The target is an RNA polymerase sigma-70 factor from Chitinophagaceae, possibly a single domain of it: MPFIHLLKQSSLSTRTFTSFELPLKRLALLPHLHASELLQRIGATDDVAAYKELFLRYYERLQAFAAHITQNQFTAEEVVSDVFLRIWLNRTRLGSIDNPQLYLYIAVRNAALNARDKERRHAHRPDSELGELAAGAASDPVQLLLGRETGGLLQSLIRSLPEQCRIILRLVKEEGLRYKEVADLLGISVKTVESQMSIALRRINRGLQPKGETSLN

The starting design is a 93-residue minibinder: MEEKKKELFELAQKILALSKKNGNNEFEFIFERVKQLFRKGKEYLENHDGSEDAKIYLDIHVEYYINKNKKLLKILEKEIKKKKKKKKKKKKK

Predicted starting complex, target first:
Amino acid sequence: MPFIHLLKQSSLSTRTFTSFELPLKRLALLPHLHASELLQRIGATDDVAAYKELFLRYYERLQAFAAHITQNQFTAEEVVSDVFLRIWLNRTRLGSIDNPQLYLYIAVRNAALNARDKERRHAHRPDSELGELAAGAASDPVQLLLGRETGGLLQSLIRSLPEQCRIILRLVKEEGLRYKEVADLLGISVKTVESQMSIALRRINRGLQPKGETSLN
Amino acid sequence: MEEKKKELFELAQKILALSKKNGNNEFEFIFERVKQLFRKGKEYLENHDGSEDAKIYLDIHVEYYINKNKKLLKILEKEIKKKKKKKKKKKKK
Repeated sequence: MPFIHLLKQSSLSTRTFTSFELPLKRLALLPHLHASELLQRIGATDDVAAYKELFLRYYERLQAFAAHITQNQFTAEEVVSDVFLRIWLNRTRLGSIDNPQLYLYIAVRNAALNARDKERRHAHRPDSELGELAAGAASDPVQLLLGRETGGLLQSLIRSLPEQCRIILRLVKEEGLRYKEVADLLGISVKTVESQMSIALRRINRGLQPKGETSLN
Repeated sequence: MEEKKKELFELAQKILALSKKNGNNEFEFIFERVKQLFRKGKEYLENHDGSEDAKIYLDIHVEYYINKNKKLLKILEKEIKKKKKKKKKKKKK
């Protein structure tokens, strides 16, 4: 059987099938796929399962980033949800994306900045009781409680960092962004990114050291 | 979808009731978030003529918040059990 025919058959079989035999193999692999592959499947084959995986992988991290900008975790949730909707609605225009993490963070940054500027001009009550409860808060009490249940020492130290240090550390170490990309994303100098990383790493290293009285060499 | 919407509202109400019964009001915003999610979904459905795209948006968010609220409920129930055990130990001593 020609290799090309098998590839075409496999690609077409994931769209409309209700069969759990073919989608099950693809679903089992989704958590291991690189984000660029997820975006490519979303754009090329309308792959709802790839879209769900992208959402589950990035939704909470993007919310934390958006909340840093909006200083309102309620607004941050709305911003990120709107970005994900826009990605799906415009999925046929998704091309090859070399750095999917940077793509997502830029989209969220732009939407969060617009939302922050709108709130600053209006400076009035949110349209719900939730907005009143969350006013002036950058963190979600629910997320803080859930985070404490999964914490090890390292994650505890990261959570205790000053907000800017923590965000820069996660963008560099968890998302793999270059210092210049982080600087451009946050609207700060590369020198500031460097100094914040140094502070973050020093605080983490200090917290990981056992209580020893011997002088360091 | 409608069955999942009902489940999400019931989870949100259970969490709110349990937290209020134990003097914790930090979770009142959960119910408002659920209402806001469905209001936004309704707006998208109306603007997109009930498109499948809007249903995919709603299904993903509903599924996410159901799972998140189930985890939160387990944590709250565990904390309440720990408080009751501590009270029993203090009484027996």

The site is mostly helical. On the target, Y51, F55, L85 and W88 form a hydrophobic face, E77, E78 and D82 an acidic stretch, and P141, V142, L145 and L146 a second nonpolar patch. The binder meets them with its second and third helices and the loop before helix 2.

All structures and effects on binding here are a model's predictions, and none is measured. Each design is built from, and compared with, the best so far, called the working design. Mutations are dropped unless noted.

Were the binder to take on N69Y, the predicted result would be better binding. Neither side chain at this helix 3 position touches the target steadily, so the effect is presumably indirect: binder E26 and F27 gain contact with target P141. N69Y enters the working design.

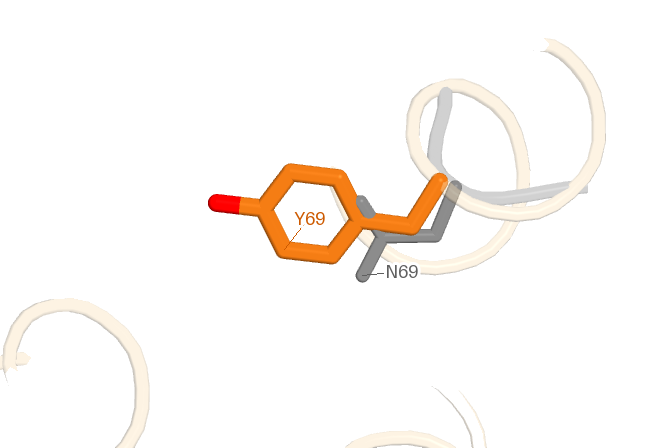
N69Y, with no target residue near enough to draw; close-ups show the old side chain in gray, the new in orange and target residues in blue. Here and below, any dashes link polar atoms that lie close in one sampled model; the text goes by what most predictions agree on, which may be fewer bonds.

My guess from the model is that I75V leaves binding about unchanged. The shorter helix 3 side chain keeps target L145 and E149 but loses L146. Binder K71 picks up L146, which may compensate.

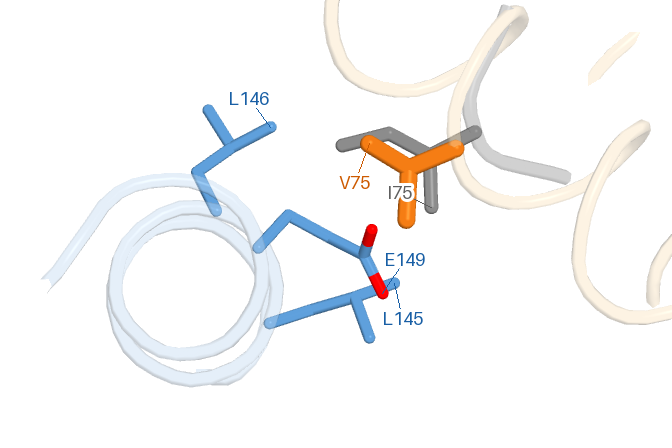
I75V with target L145, L146 and E149.

Introduced together, K40R, Y44W and Y64H are a predicted improvement. On helix 2, arginine keeps the salt bridge to target D82 and also lies against E78, while the broader tryptophan ring covers target S81 as well as L85. On helix 3, histidine gives up target L56 but retains F55, Y59 and the hydrogen bond to E60. Wider coverage by helix 2 may help, though the credit cannot be divided. All three are carried forward.

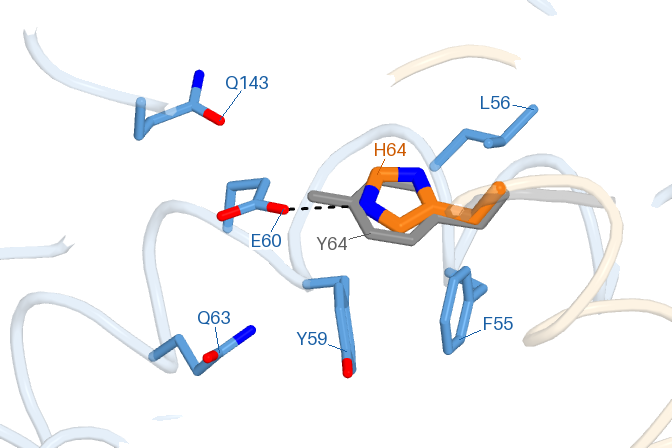
Y64H with target F55, L56, Y59 and E60.

As long as Q36D, H48L and I60L are included, the binder is expected to fall far behind the working design. The leucines preserve the old contacts, to target L89 from a loop and to Y51, K52 and F55 from helix 3. On helix 2, binder Q36 rests against target F74 and hydrogen-bonds to E78. Aspartate does neither and puts a negative charge beside E78, making it the likeliest culprit.

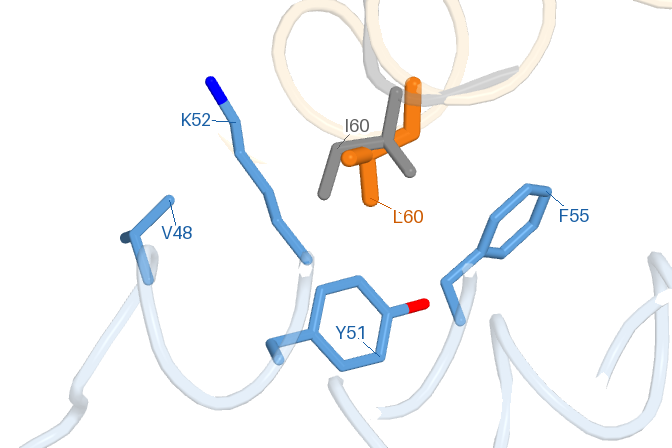
I60L with target V48, Y51, K52 and F55.

Were the binder to take on Q36N, the predicted result would be a large loss of binding. Asparagine keeps the hydrogen bond to target E78 but, being one carbon shorter, leaves F74 and meets L130 instead. The hydrogen bond alone is apparently insufficient.

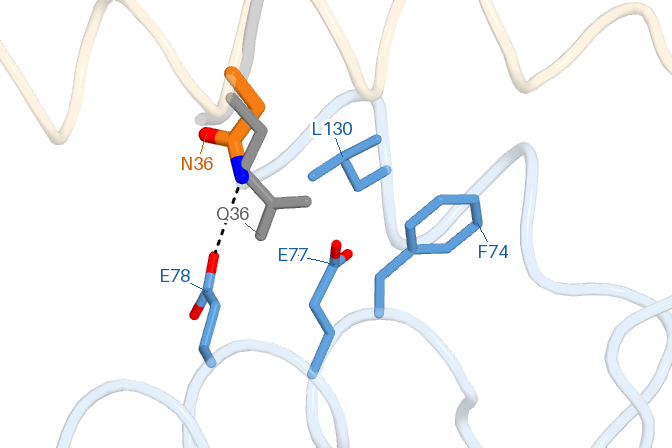
Q36N with target F74, E77, E78 and L130.

My reading of the prediction is that Q36R greatly weakens binding. Arginine looks suited to an acidic surface, yet here it only grazes target F74 and makes no bond to E78, and binder R39 loses its own salt bridge to E78. A complementary charge probably helps only when the pose lets it pair.

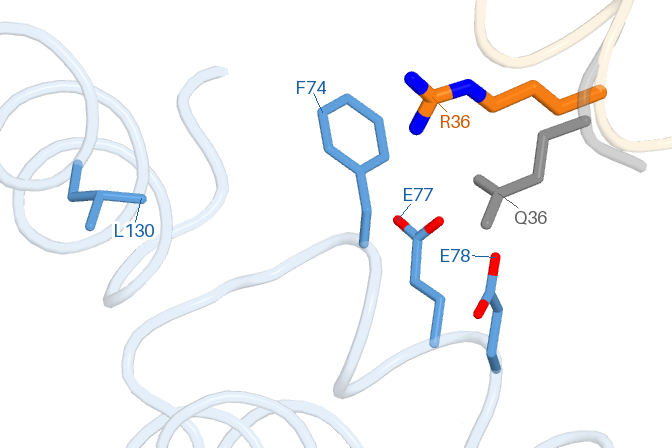
Q36R with target F74, E77, E78 and L130.

Introduced into this binder, F29S is a major predicted setback. The helix 2 phenylalanine spans target Q73, F74, P141 and V142, whereas serine just brushes F74. Removing the ring likely uncovers nonpolar surface that a small polar group cannot bury.

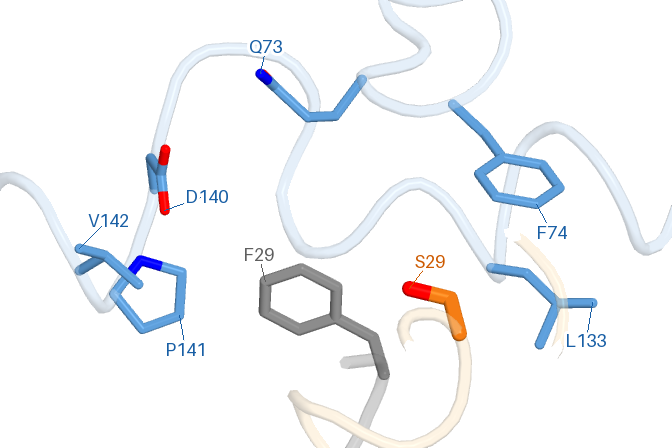
F29S with target Q73, F74, P141 and V142.

With H48L, Y57L and K68Y included, the binder is expected to underperform the working design badly. The loop leucine again keeps target L89. On helix 3, binder L57 stays on the hydrophobic face but cannot hydrogen-bond to the backbone of target S81. Binder Y68 gains target L146 and a backbone hydrogen bond to Q143, yet forfeits lysine's salt bridges to E60 and D140. Either polar loss could matter.

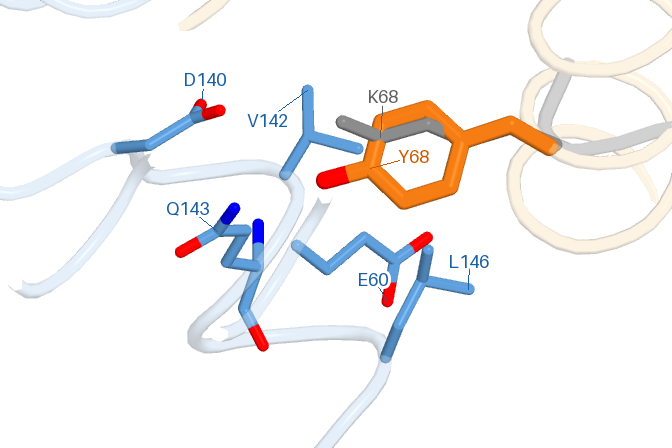
K68Y with target E60, D140, V142, Q143 and L146.

Were the binder to take on E26N, F27L and Y57W, modelled binding would drop sharply. In the loop, binder position 26 remains marginal and L27 lets go of target V142. Tryptophan preserves the backbone hydrogen bond to target S81 but loses Y51 and F84. Poorer coverage of both nonpolar patches is a plausible cause.

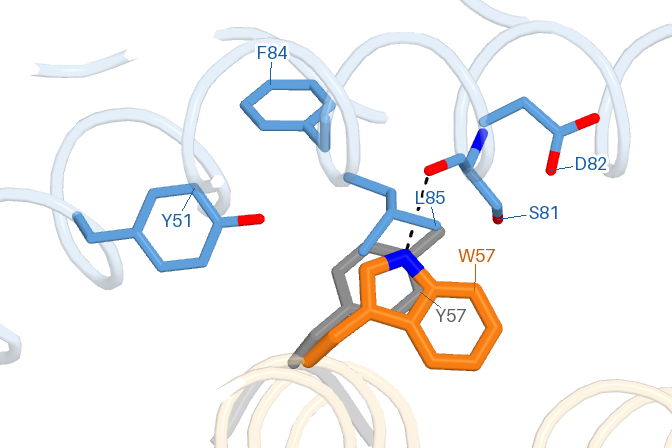
Y57W with target Y51, S81, F84 and L85.

Going by the model, my guess is that D53S weakens binding considerably. On helix 3, aspartate lies against target W88 and L89, hydrogen-bonds to W88 and forms a salt bridge with R91. Serine keeps only the hydrogen bond, suggesting that the packing, the charge pair or both are valuable.

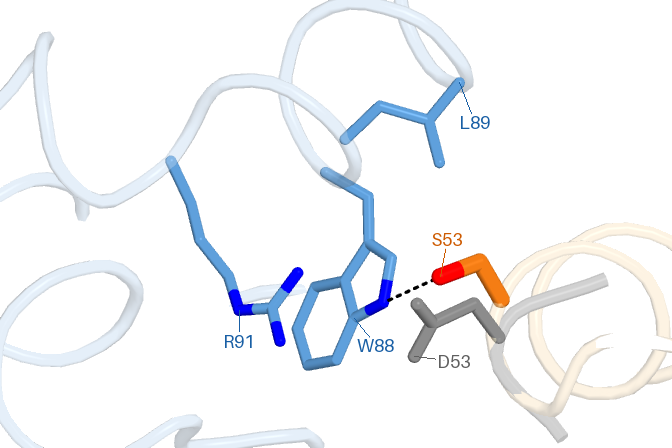
D53S with target W88, L89 and R91.

Introduced on helix 3, K71R is a large predicted setback. The local contacts do not explain it: lysine hardly reaches target L146, while arginine settles against it and pairs with E60. The cost may lie on helix 2, where binder I30, R33 and Q36 lose their contacts with target V142, Q73 and F74, respectively.

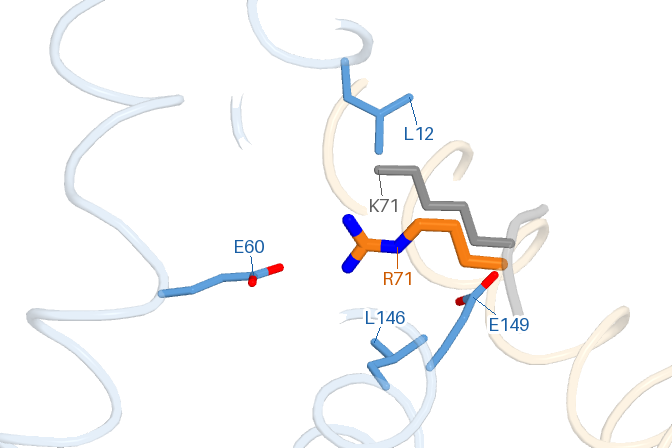
K71R with target E60, L146 and E149.

As long as R33T is included, the binder is expected to trail the working design by a wide margin. From helix 2, arginine hydrogen-bonds to target Q73 and stretches along F74 and E77. Threonine retains only F74 and is probably too short to serve this polar edge.

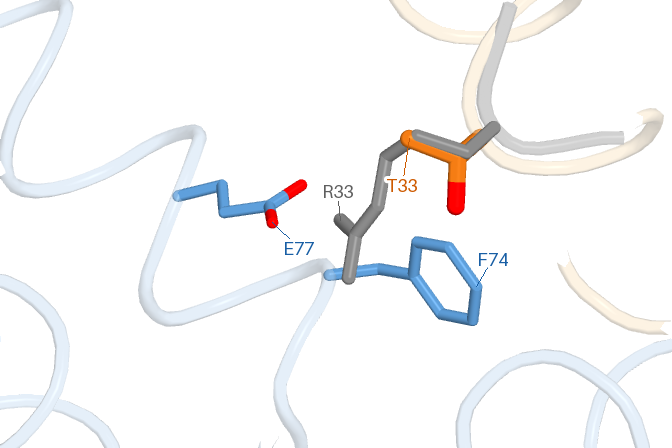
R33T with target F74 and E77, the old binder laid onto the new pose.

Were the binder to take on E32V, Q36L and H64V, the prediction would be much weaker binding. Binder V32, on helix 2, gains firmer contact with target L130 and L133. However, binder L36 keeps target F74 without the hydrogen bond to E78, and binder V64 keeps target F55 and Y59 without the one to E60. Added hydrophobic contact seemingly fails to repay those bonds.

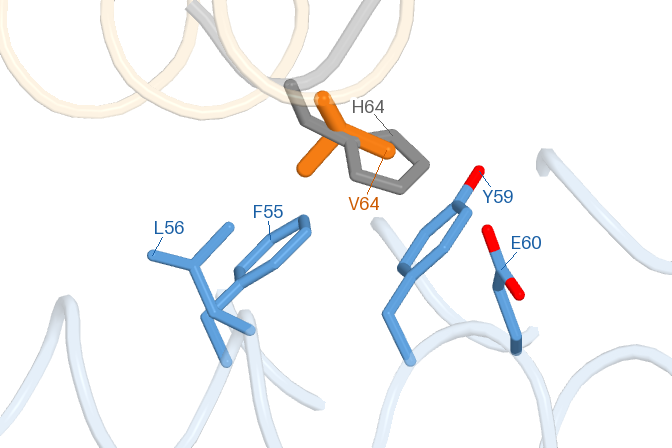
H64V with target F55, Y59 and E60.

My guess, on the computed evidence, is that F27I, R33K and I60M together weaken binding severely. Lysine keeps arginine's contacts and adds salt bridges to target E77 and D140, and methionine touches the same residues as before. Binder I27 loses target L145, and binder F29 slips off V142. That thinner packing may be responsible, but no mutation is isolated.

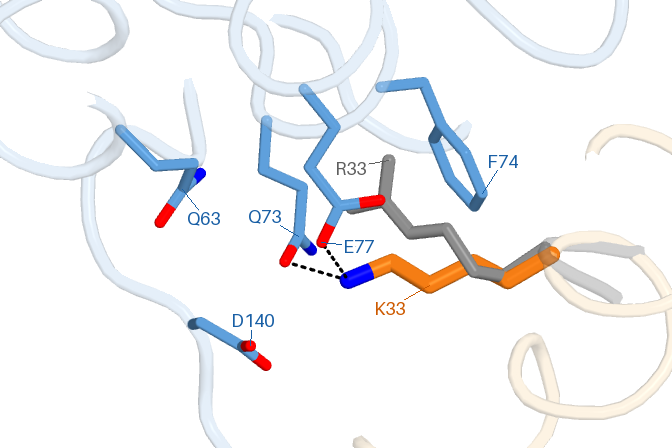
R33K with target Q73, F74, E77 and D140.

Introduced together, Q36R, H61E and L72A are a predicted improvement. Binder R36 now lies against target F74 and forms a salt bridge with E78, which it failed to do as a lone mutation. On helix 3, binder E61 keeps target F55 and the hydrogen bond to S81, but loses Y59 and sits near the like charge of E77. Alanine largely gives up leucine's contact with target V142. These companions may shift the pose enough for arginine to fit, though neither is tested alone. All three join the working design.

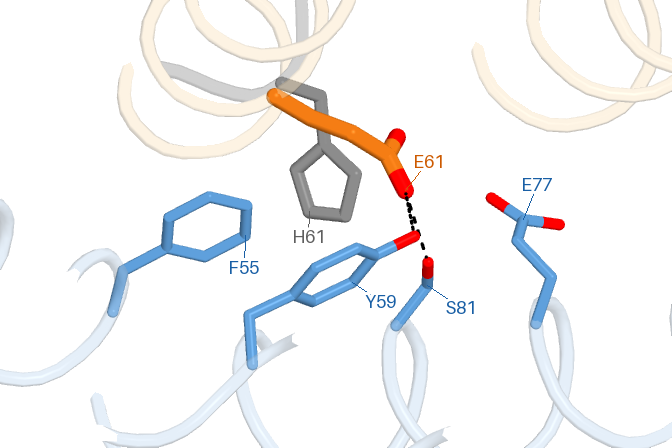
H61E with target F55, Y59, E77 and S81.

With R36F, D53F and I56F included, the binder is expected to track the working design closely. Binder F36 keeps target F74 and trades the E78 salt bridge for G131, E132 and A135. Binder F53 loses its polar bonds but lies against target Y51 and W88, which binder F56, on helix 3, leaves for K52 while keeping V48. New aromatic packing may offset the lost bonds.

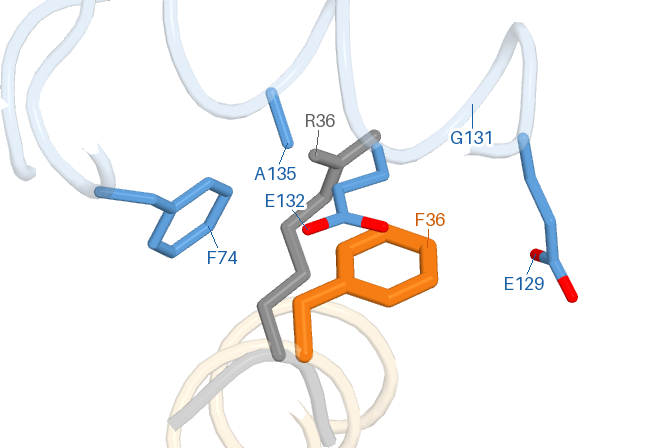
R36F with target F74, G131, E132 and A135, the old binder laid onto the new pose.

Were the binder to take on L37A, I56L and A72K, the predicted result would be a steep loss of binding. Binder L56 keeps target V48 and W88 but loses Y51, while binder K72 gains firmer contact with target V142 and L145. These small changes explain little. Binder L37 has no steady target contact, so trimming it might instead disturb the support of helix 2.

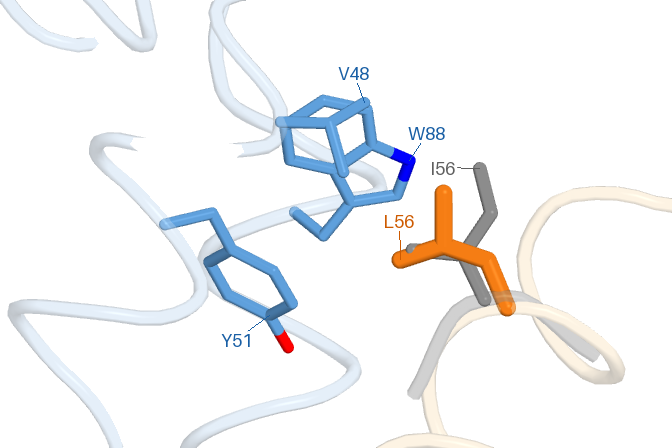
I56L with target V48, Y51 and W88.

The best design overall carries Q36R, K40R, Y44W, H61E, Y64H, N69Y and L72A. It is predicted to bind far better than the start, with a confidently modelled interface: MEEKKKELFELAQKILALSKKNGNNEFEFIFERVKRLFRRGKEWLENHDGSEDAKIYLDIEVEHYINKYKKALKILEKEIKKKKKKKKKKKKK

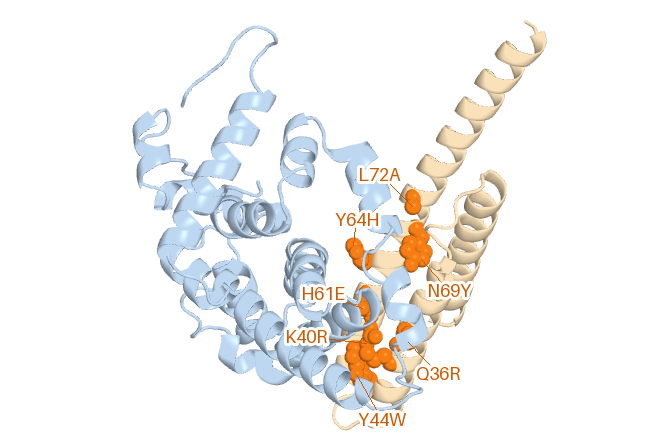
The final complex, with the target in pale blue, the binder in pale orange and side chains that differ from the start as orange spheres.

For this target, the predictions favor broad nonpolar coverage edged by well-placed polar bonds. Binder W44, I56, Y57 and I60 cover the hydrophobic face, binder F27 and I75 cover the patch around target L145, and binder F29 supplies a ring beside target F74. The acidic stretch and its neighbors suit long, basic side chains at binder positions 33, 36 and 40, although arginine at 36 succeeds only alongside H61E and L72A. Binder D53 pairs with target R91, binder H64 hydrogen-bonds to target E60, and binder K68 bridges target E60 and D140. Tyrosine is favored at binder position 69, where it ends up against target V142.

The predictions argue against small polar residues at binder positions 29, 33 and 53, and against shortening position 36 so that it leaves target F74. They also discourage gaining a local contact, as K71R does, at the expense of contacts elsewhere. Preferences drawn from combined mutations remain the least certain.